# Side-chain substitutions at the interface of a nanobody and a cupin domain

The site on this cupin type-2 domain-containing protein posed a problem of mixed chemistry. Its strands and loops placed aliphatic and aromatic side chains alongside histidines, serines, charged residues and backbone polar groups. A binder had to cover nonpolar surface while compensating any polar group that it cut off from water.

Target sequence: MTKFEKGKVFKATEVIDYTDGGVVSKEFIHSNAGSVTVFSFDAGQGLSEHTAPYDALLQVIDGVMELTVEDKVFDIKSGESFVIPSGARHSVKANERFKMVITMIRG

Starting nanobody (VHH) sequence: EVQLVESGGGLVQPGGSLTLSCAASGFTGIPLFSAWYRQAPGKKRELVAFIDRDGVTKYMDSVKGRFTISRDNAKNSVYLQMNSLRAEDTAVYYCAALGAVTYKESWGQGTLVTVSS

Computed backbone of the complex, before any changes:
Amino acid sequence: MTKFEKGKVFKATEVIDYTDGGVVSKEFIHSNAGSVTVFSFDAGQGLSEHTAPYDALLQVIDGVMELTVEDKVFDIKSGESFVIPSGARHSVKANERFKMVITMIRG
Amino acid sequence: EVQLVESGGGLVQPGGSLTLSCAASGFTGIPLFSAWYRQAPGKKRELVAFIDRDGVTKYMDSVKGRFTISRDNAKNSVYLQMNSLRAEDTAVYYCAALGAVTYKESWGQGTLVTVSS
């Protein structure tokens, strides 16, 4: 809903709060060249299996994300990152709540 | 551009029913998830119901057994069937959806539900 204010120092973990039983996101940047978005996942939430036509960089900034890519399961901890290849099937699960930043470059 | 438009809100007596609709346009494909949120005056917005791409649903505890979220992919619409309404269900209800390609969450403008005798 609200555009992200540019030109200000921020901590990504503080930009977005957890919502009980929810998944929330906020875009830092969105353009024809790509996007950078922060997500918070409450425990028990996730994203069902899907694909995207661009590489996606996932950076976990709080908690632990369970990421499944092409049937392989990875636990990605705070401070760790993963690049999902374009076209790869993947899903996300929050066994415990977590926050991440996803970057997509279109081009 | 993605647009979500809620409808179906109104005034209803306790114990009554309403169906909220959320019509989507501009999406490429089926959203990763769709959800209904609500916000009463002076309260934080809260998740009411959630449906993912596989059709898995989740509900806040206070609405379980009373509310049902559903999706009609042919009409690009998501519904919230609200039964056995109570005064505490009074709120502005918002639909939201996460686009599979853009990873962008989009929100509707909201529809008011008032439950009073």

All structures and binding outcomes described here were predicted by a model rather than measured. Residues were numbered sequentially along each chain, not by an antibody scheme, and belong to the binder unless assigned to the target. Each mutant was made from the running best and compared with it.

## CDR1 and CDR3 at the target's loops and strands

The first mutant combined L32A in CDR1 with V101D in CDR3. The starting design could not be placed reliably on the target, so neither original residue had assignable contacts. Bearing these substitutions, the binder was predicted to bind far more strongly, and it became the running best. A32 grazed target L47, and D101 lay against target P53. The smaller alanine may have relieved crowding, or aspartate may have suited a partly exposed position, but the effects were not separated.

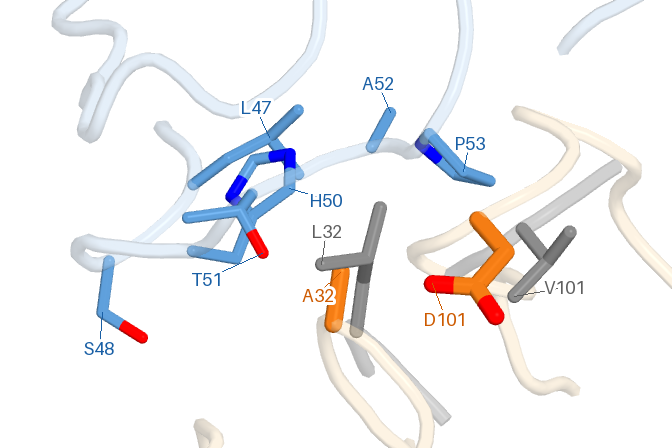
V101D and L32A near target L47, H50 and P53, with old side chains in gray, new ones in orange and target residues in blue. The close-ups each come from a single predicted structure, whose polar contacts are dashed; the text follows the consensus of the predictions, so the two can differ.

F33W enlarged a CDR1 ring that rested on target V23 and L47, while E105S shortened a CDR3 residue that hydrogen-bonded to the backbone and side chain of target S25. Against the running best, this variant lost heavily on predicted affinity. No dependable pose emerged. Tryptophan may have been too bulky, or serine too short to reach the target strand.

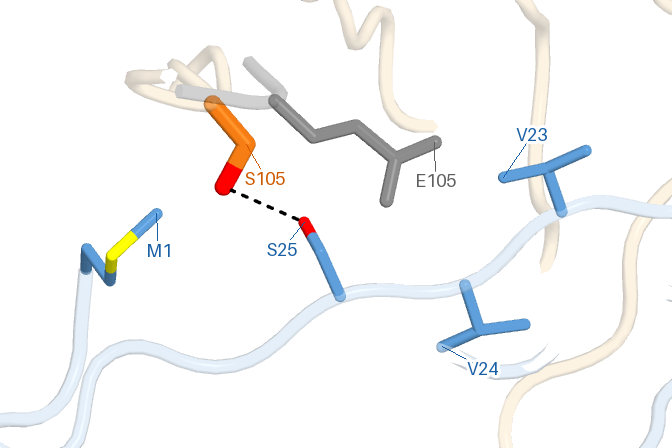
E105S beside target V23, V24 and S25.

## CDR3 at the target's histidines and strand surface

Y103L and K104N altered adjacent residues. Y103 sat among target F39, L47, H50, I102 and M104 and hydrogen-bonded to target H50 and H90, while K104 formed a salt bridge with target E27 and touched target H30. The pair was flagged for a large predicted loss of affinity. The model gave no trustworthy complex, plausibly because leucine lacked the ring and hydroxyl of tyrosine and asparagine lacked the charge of lysine.

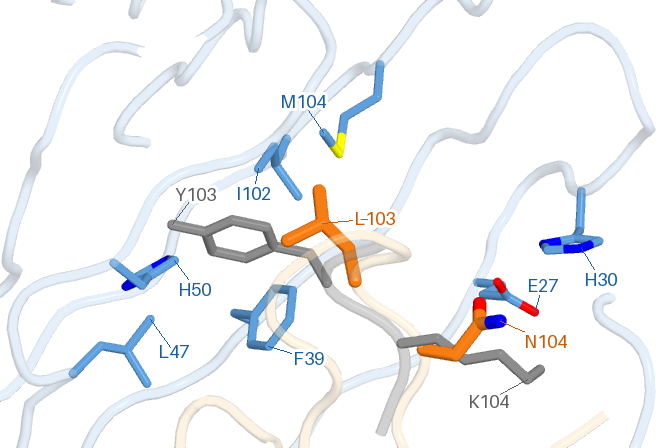
Y103L and K104N, overlaid on the earlier design's pose, with target E27, H30, F39 and H50.

Y103G removed the side chain that reached the target histidines, and E105Q neutralized the glutamate bonded to target S25. The prediction classified this mutant as strongly affinity-reducing. Its placement was uncertain, but glycine would be expected to vacate the space filled by the ring and to loosen the loop.

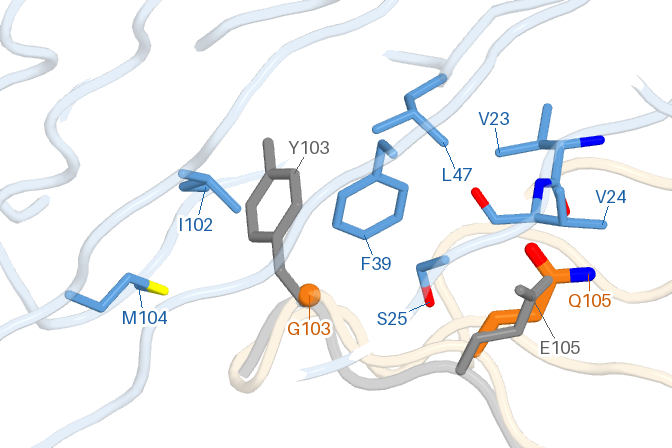
Y103G and E105Q, overlaid on the earlier design's pose, with target S25, F39, L47 and I102.

E105Q, at the target S25 contact, was next paired with A100P, at an alanine that lay against target H50. In this mutant, modelled target binding was greatly diminished. No contacts could be assigned with confidence. Proline restricts the backbone and may have distorted the stretch of CDR3 leading to Y103.

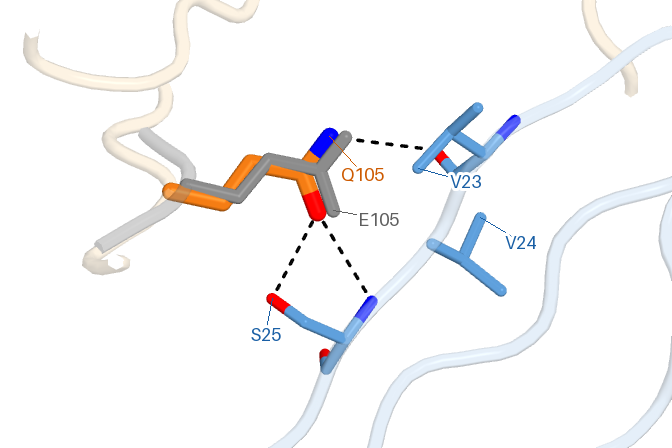
E105Q with target V23, V24 and S25.

D101G then removed the side chain resting on target P53, again with E105Q opposite target S25. Bearing these substitutions, the binder was predicted to bind less strongly. G101 only brushed target T51, A52, P53 and M104, and binder R53 lost its contact with target H50. Q105 hydrogen-bonded to the backbones of target V23 and S25 and to that serine's side chain. Because glutamine kept the polar contacts, weaker packing or greater flexibility at G101 was a plausible cause, although the charge lost at position 105 could also have mattered.

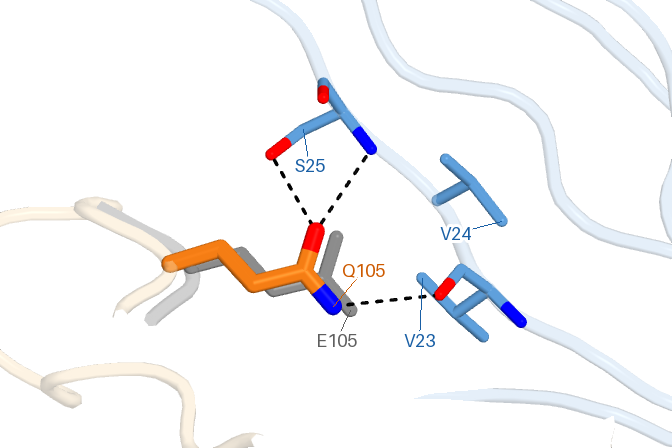
E105Q alongside the target strand from V23 to S25.

L98P replaced a leucine in contact with target F39 and L47, and Y103H put a smaller, more polar ring in place of the tyrosine that shared those partners. Against the running best, the variant lost by a wide margin on computed affinity. The model did not settle on a pose. Both substitutions could have reduced coverage of the same hydrophobic patch, and proline may also have disturbed the base of CDR3.

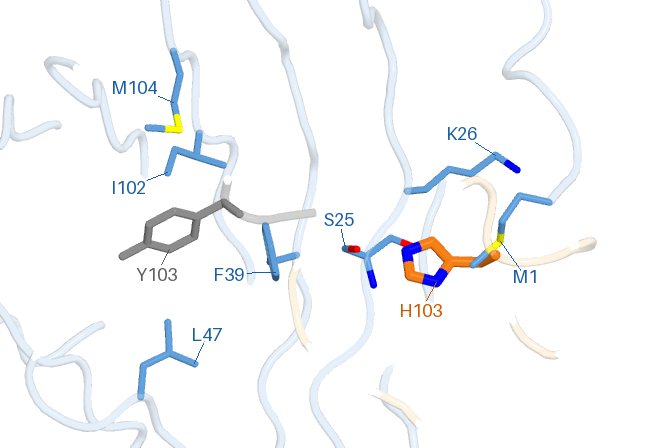
Y103H, overlaid on the earlier design's pose, with target F39, L47, I102 and M104.

## CDR2 and the adjoining target segment

D52L changed a CDR2 aspartate that lightly touched target S48, while Y103A truncated the tyrosine bonded to target H50 and H90. The prediction flagged a large affinity loss and yielded no reliable arrangement of the chains. Removal of the ring seemed the simpler explanation, though leucine beside a polar loop may have added to the cost.

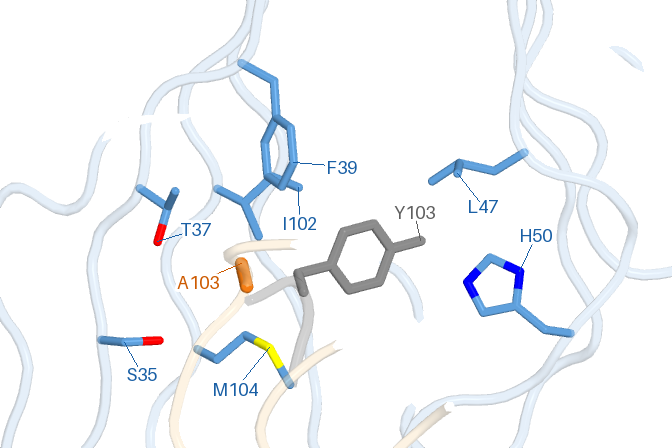
Y103A among target F39, L47, H50, I102 and M104.

F50M and D54Y both fell in CDR2, where F50 leaned on target Q45 and D54 skimmed target S48. This mutant was classified as strongly affinity-reducing in the model. Its binding geometry was unresolved even though CDR3 was unchanged. A flexible methionine may have been a poor replacement for the flat ring, or tyrosine may have crowded the target loop.

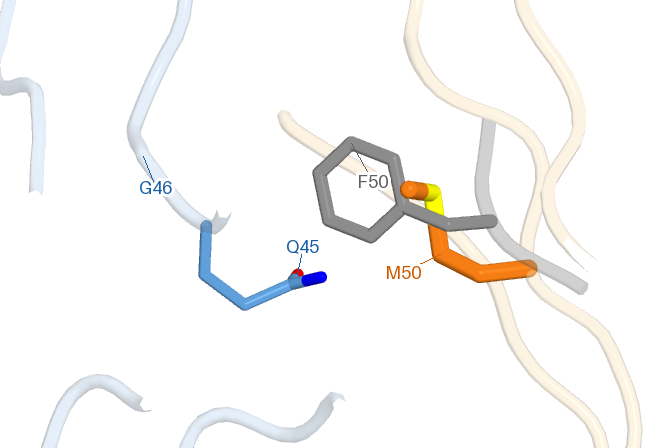
F50M next to target Q45 and G46.

## CDR3 across the hydrophobic patch and its rim

L98F and D101F introduced aromatic rings where leucine had met target F39 and L47 and aspartate had met target P53. In this mutant, predicted target binding was sharply diminished. No credible pose was obtained, possibly because the loop could not accommodate the added bulk.

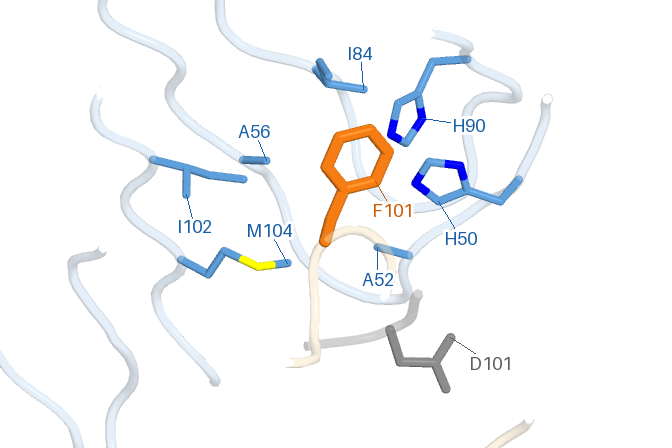
D101F, overlaid on the earlier design's pose, with target H50, A52, H90 and M104.

T102M lengthened a residue in marginal contact with target S35, M104 and R106, and E105W replaced the glutamate bonded to target S25. Bearing these substitutions, the binder was expected to bind far less strongly. The complex could not be modelled with confidence. Either larger side chain, particularly the rigid indole, might have kept CDR3 from seating.

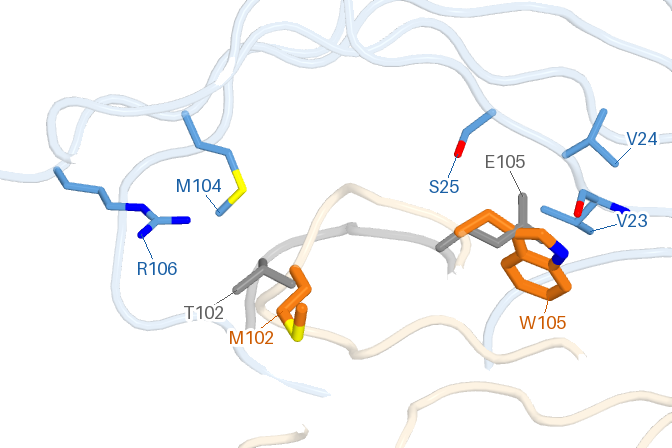
E105W and T102M, overlaid on the earlier design's pose, with target V23, S25, M104 and R106.

Y103M replaced the tyrosine that joined the target's nonpolar surface to its histidines, and K104R exchanged the lysine paired with target E27 for another cation. Against the running best, this variant lost substantially on predicted affinity. Its contacts remained undefined. Retaining hydrophobicity and positive charge was apparently insufficient, which suggested that shape or the tyrosine hydroxyl also mattered.

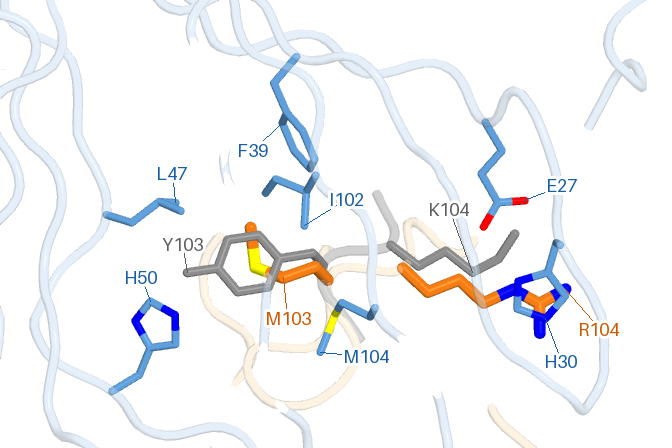
Y103M and K104R with target E27, H30, F39 and H50.

L98M and E105M placed methionines where leucine had contacted target F39 and L47 and glutamate had hydrogen-bonded to target S25. The pair was flagged for a large predicted affinity gain, and this mutant, which retained A32 and D101, became the running best. M98 kept the leucine's partners. M105 gave up the hydrogen bonds and lay across target V23, V24, S25 and F39, while binder L47 gained a contact with target G22. A flexible nonpolar chain may have covered this strand without the cost of desolvating a carboxylate or fitting a tryptophan, although neither methionine was tested alone.

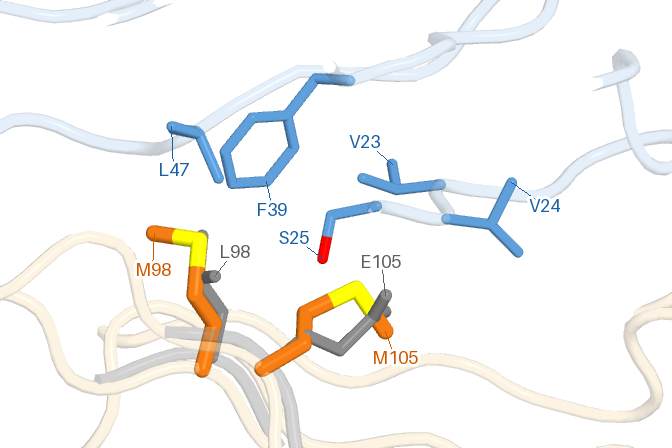
E105M and L98M with target V23, V24, S25, F39 and L47.

M98L and D101V restored the starting residues where methionine touched target F39 and L47 and aspartate touched target P53. The calculation classified this mutant as strongly affinity-reducing. L98 and V101 kept those same partners, but M105 lost contact with target F39. So small a change in contacts did not readily explain so large a loss. The result nevertheless implied that M98, D101 or both contributed, since A32 and M105 were still present.

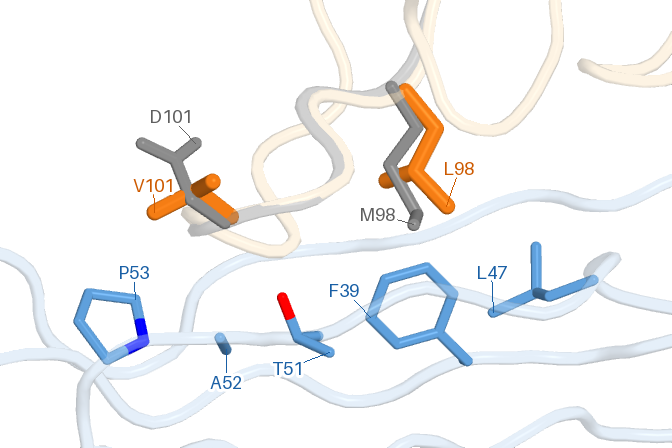
D101V and M98L near target F39, L47 and P53.

Y103E put a carboxylate in place of the ring beside target F39, L47 and H50, while K104N removed the charge paired with target E27. In this mutant, computed target binding was diminished. The binder adopted a different pose, in which E103 hydrogen-bonded to target H50 and H90 and contacted target A52, I102 and M104, and N104 hydrogen-bonded to target S25. Keeping the histidine bonds apparently did not make up for losing the salt bridge and the ring's packing against target F39 and L47.

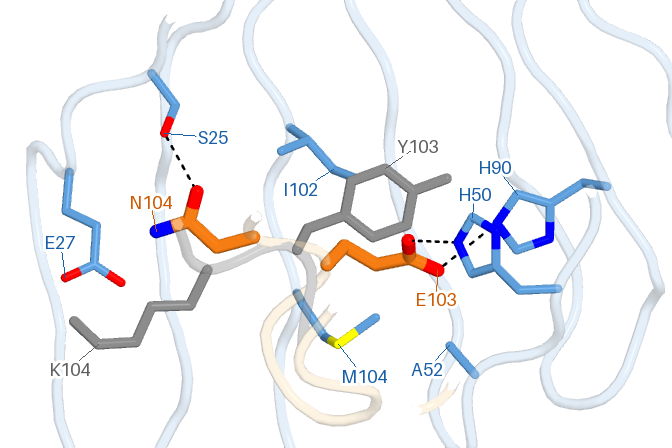
Y103E and K104N with target S25, E27, H50 and H90.

T102D added a charge at the threonine that grazed target S35, M104 and R106, and Y103I replaced the tyrosine bonded to target H50 and H90. Bearing these substitutions, the binder was predicted to bind far less strongly. No convincing pose remained. The isoleucine side chain could not hydrogen-bond to the histidines, and aspartate may have been costly to place beside target M104.

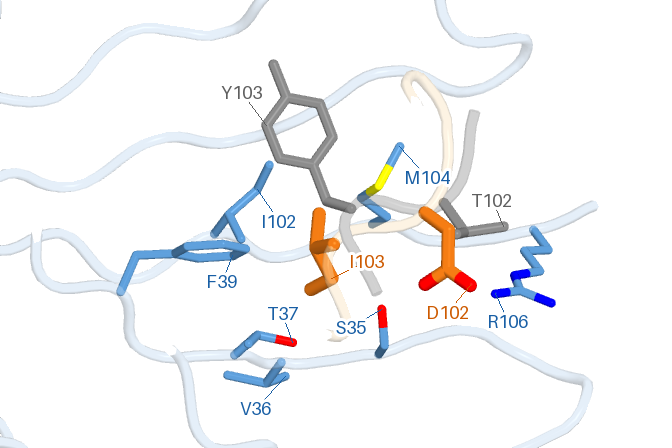
Y103I and T102D, overlaid on the earlier design's pose, with target S35, F39, M104 and R106.

## The whole interface

The best design overall carried L32A, L98M, V101D and E105M. It was predicted to bind far more strongly than the starting nanobody, and its interface was modelled with moderate confidence.

Final sequence: EVQLVESGGGLVQPGGSLTLSCAASGFTGIPAFSAWYRQAPGKKRELVAFIDRDGVTKYMDSVKGRFTISRDNAKNSVYLQMNSLRAEDTAVYYCAAMGADTYKMSWGQGTLVTVSS

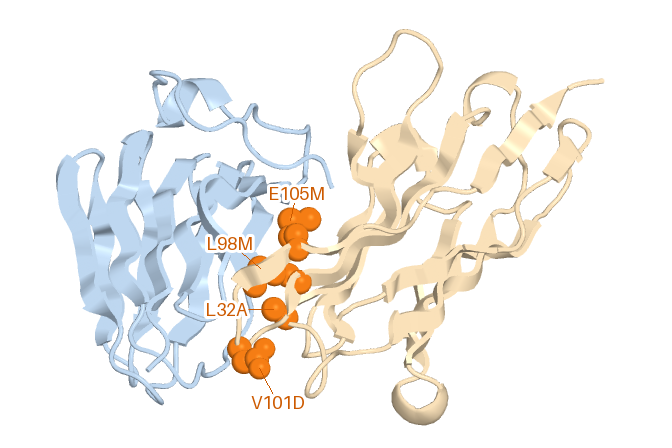
The final complex, with the target in pale blue, the binder in pale orange and side chains that differ from the start as orange spheres.

The predictions favored a CDR3 centered on Y103, whose ring covered nonpolar target surface while its hydroxyl could engage target H50 and H90. Around it, they favored flexible hydrophobic methionines at 98 and 105 against target F39 and its neighbors, lysine at 104 opposite target E27, alanine at 100 beside target H50 and aspartate at 101 on target P53. In CDR1, a small A32 accompanied the aromatic F33, which rested on target V23 and L47.

CDR2 supported this core through F50, D52, R53 and K58, along target G44, Q45, S48 and H50. Framework residues Y37, L47 and W107, which were never varied, contacted the target between T19 and V24.

The predictions disfavored every mutant that replaced Y103 or K104. They also disfavored those with proline at 98 or 100, new or larger aromatics at 33, 54, 98, 101 or 105, glycine or valine at 101, or serine or glutamine at 105. Because the substitutions came in pairs, these cautions applied most securely to the combinations tested. Overall, the modelled target preferred flexible nonpolar coverage of its strands, with the tyrosine's hydrogen bonds and the neighboring salt bridge left intact.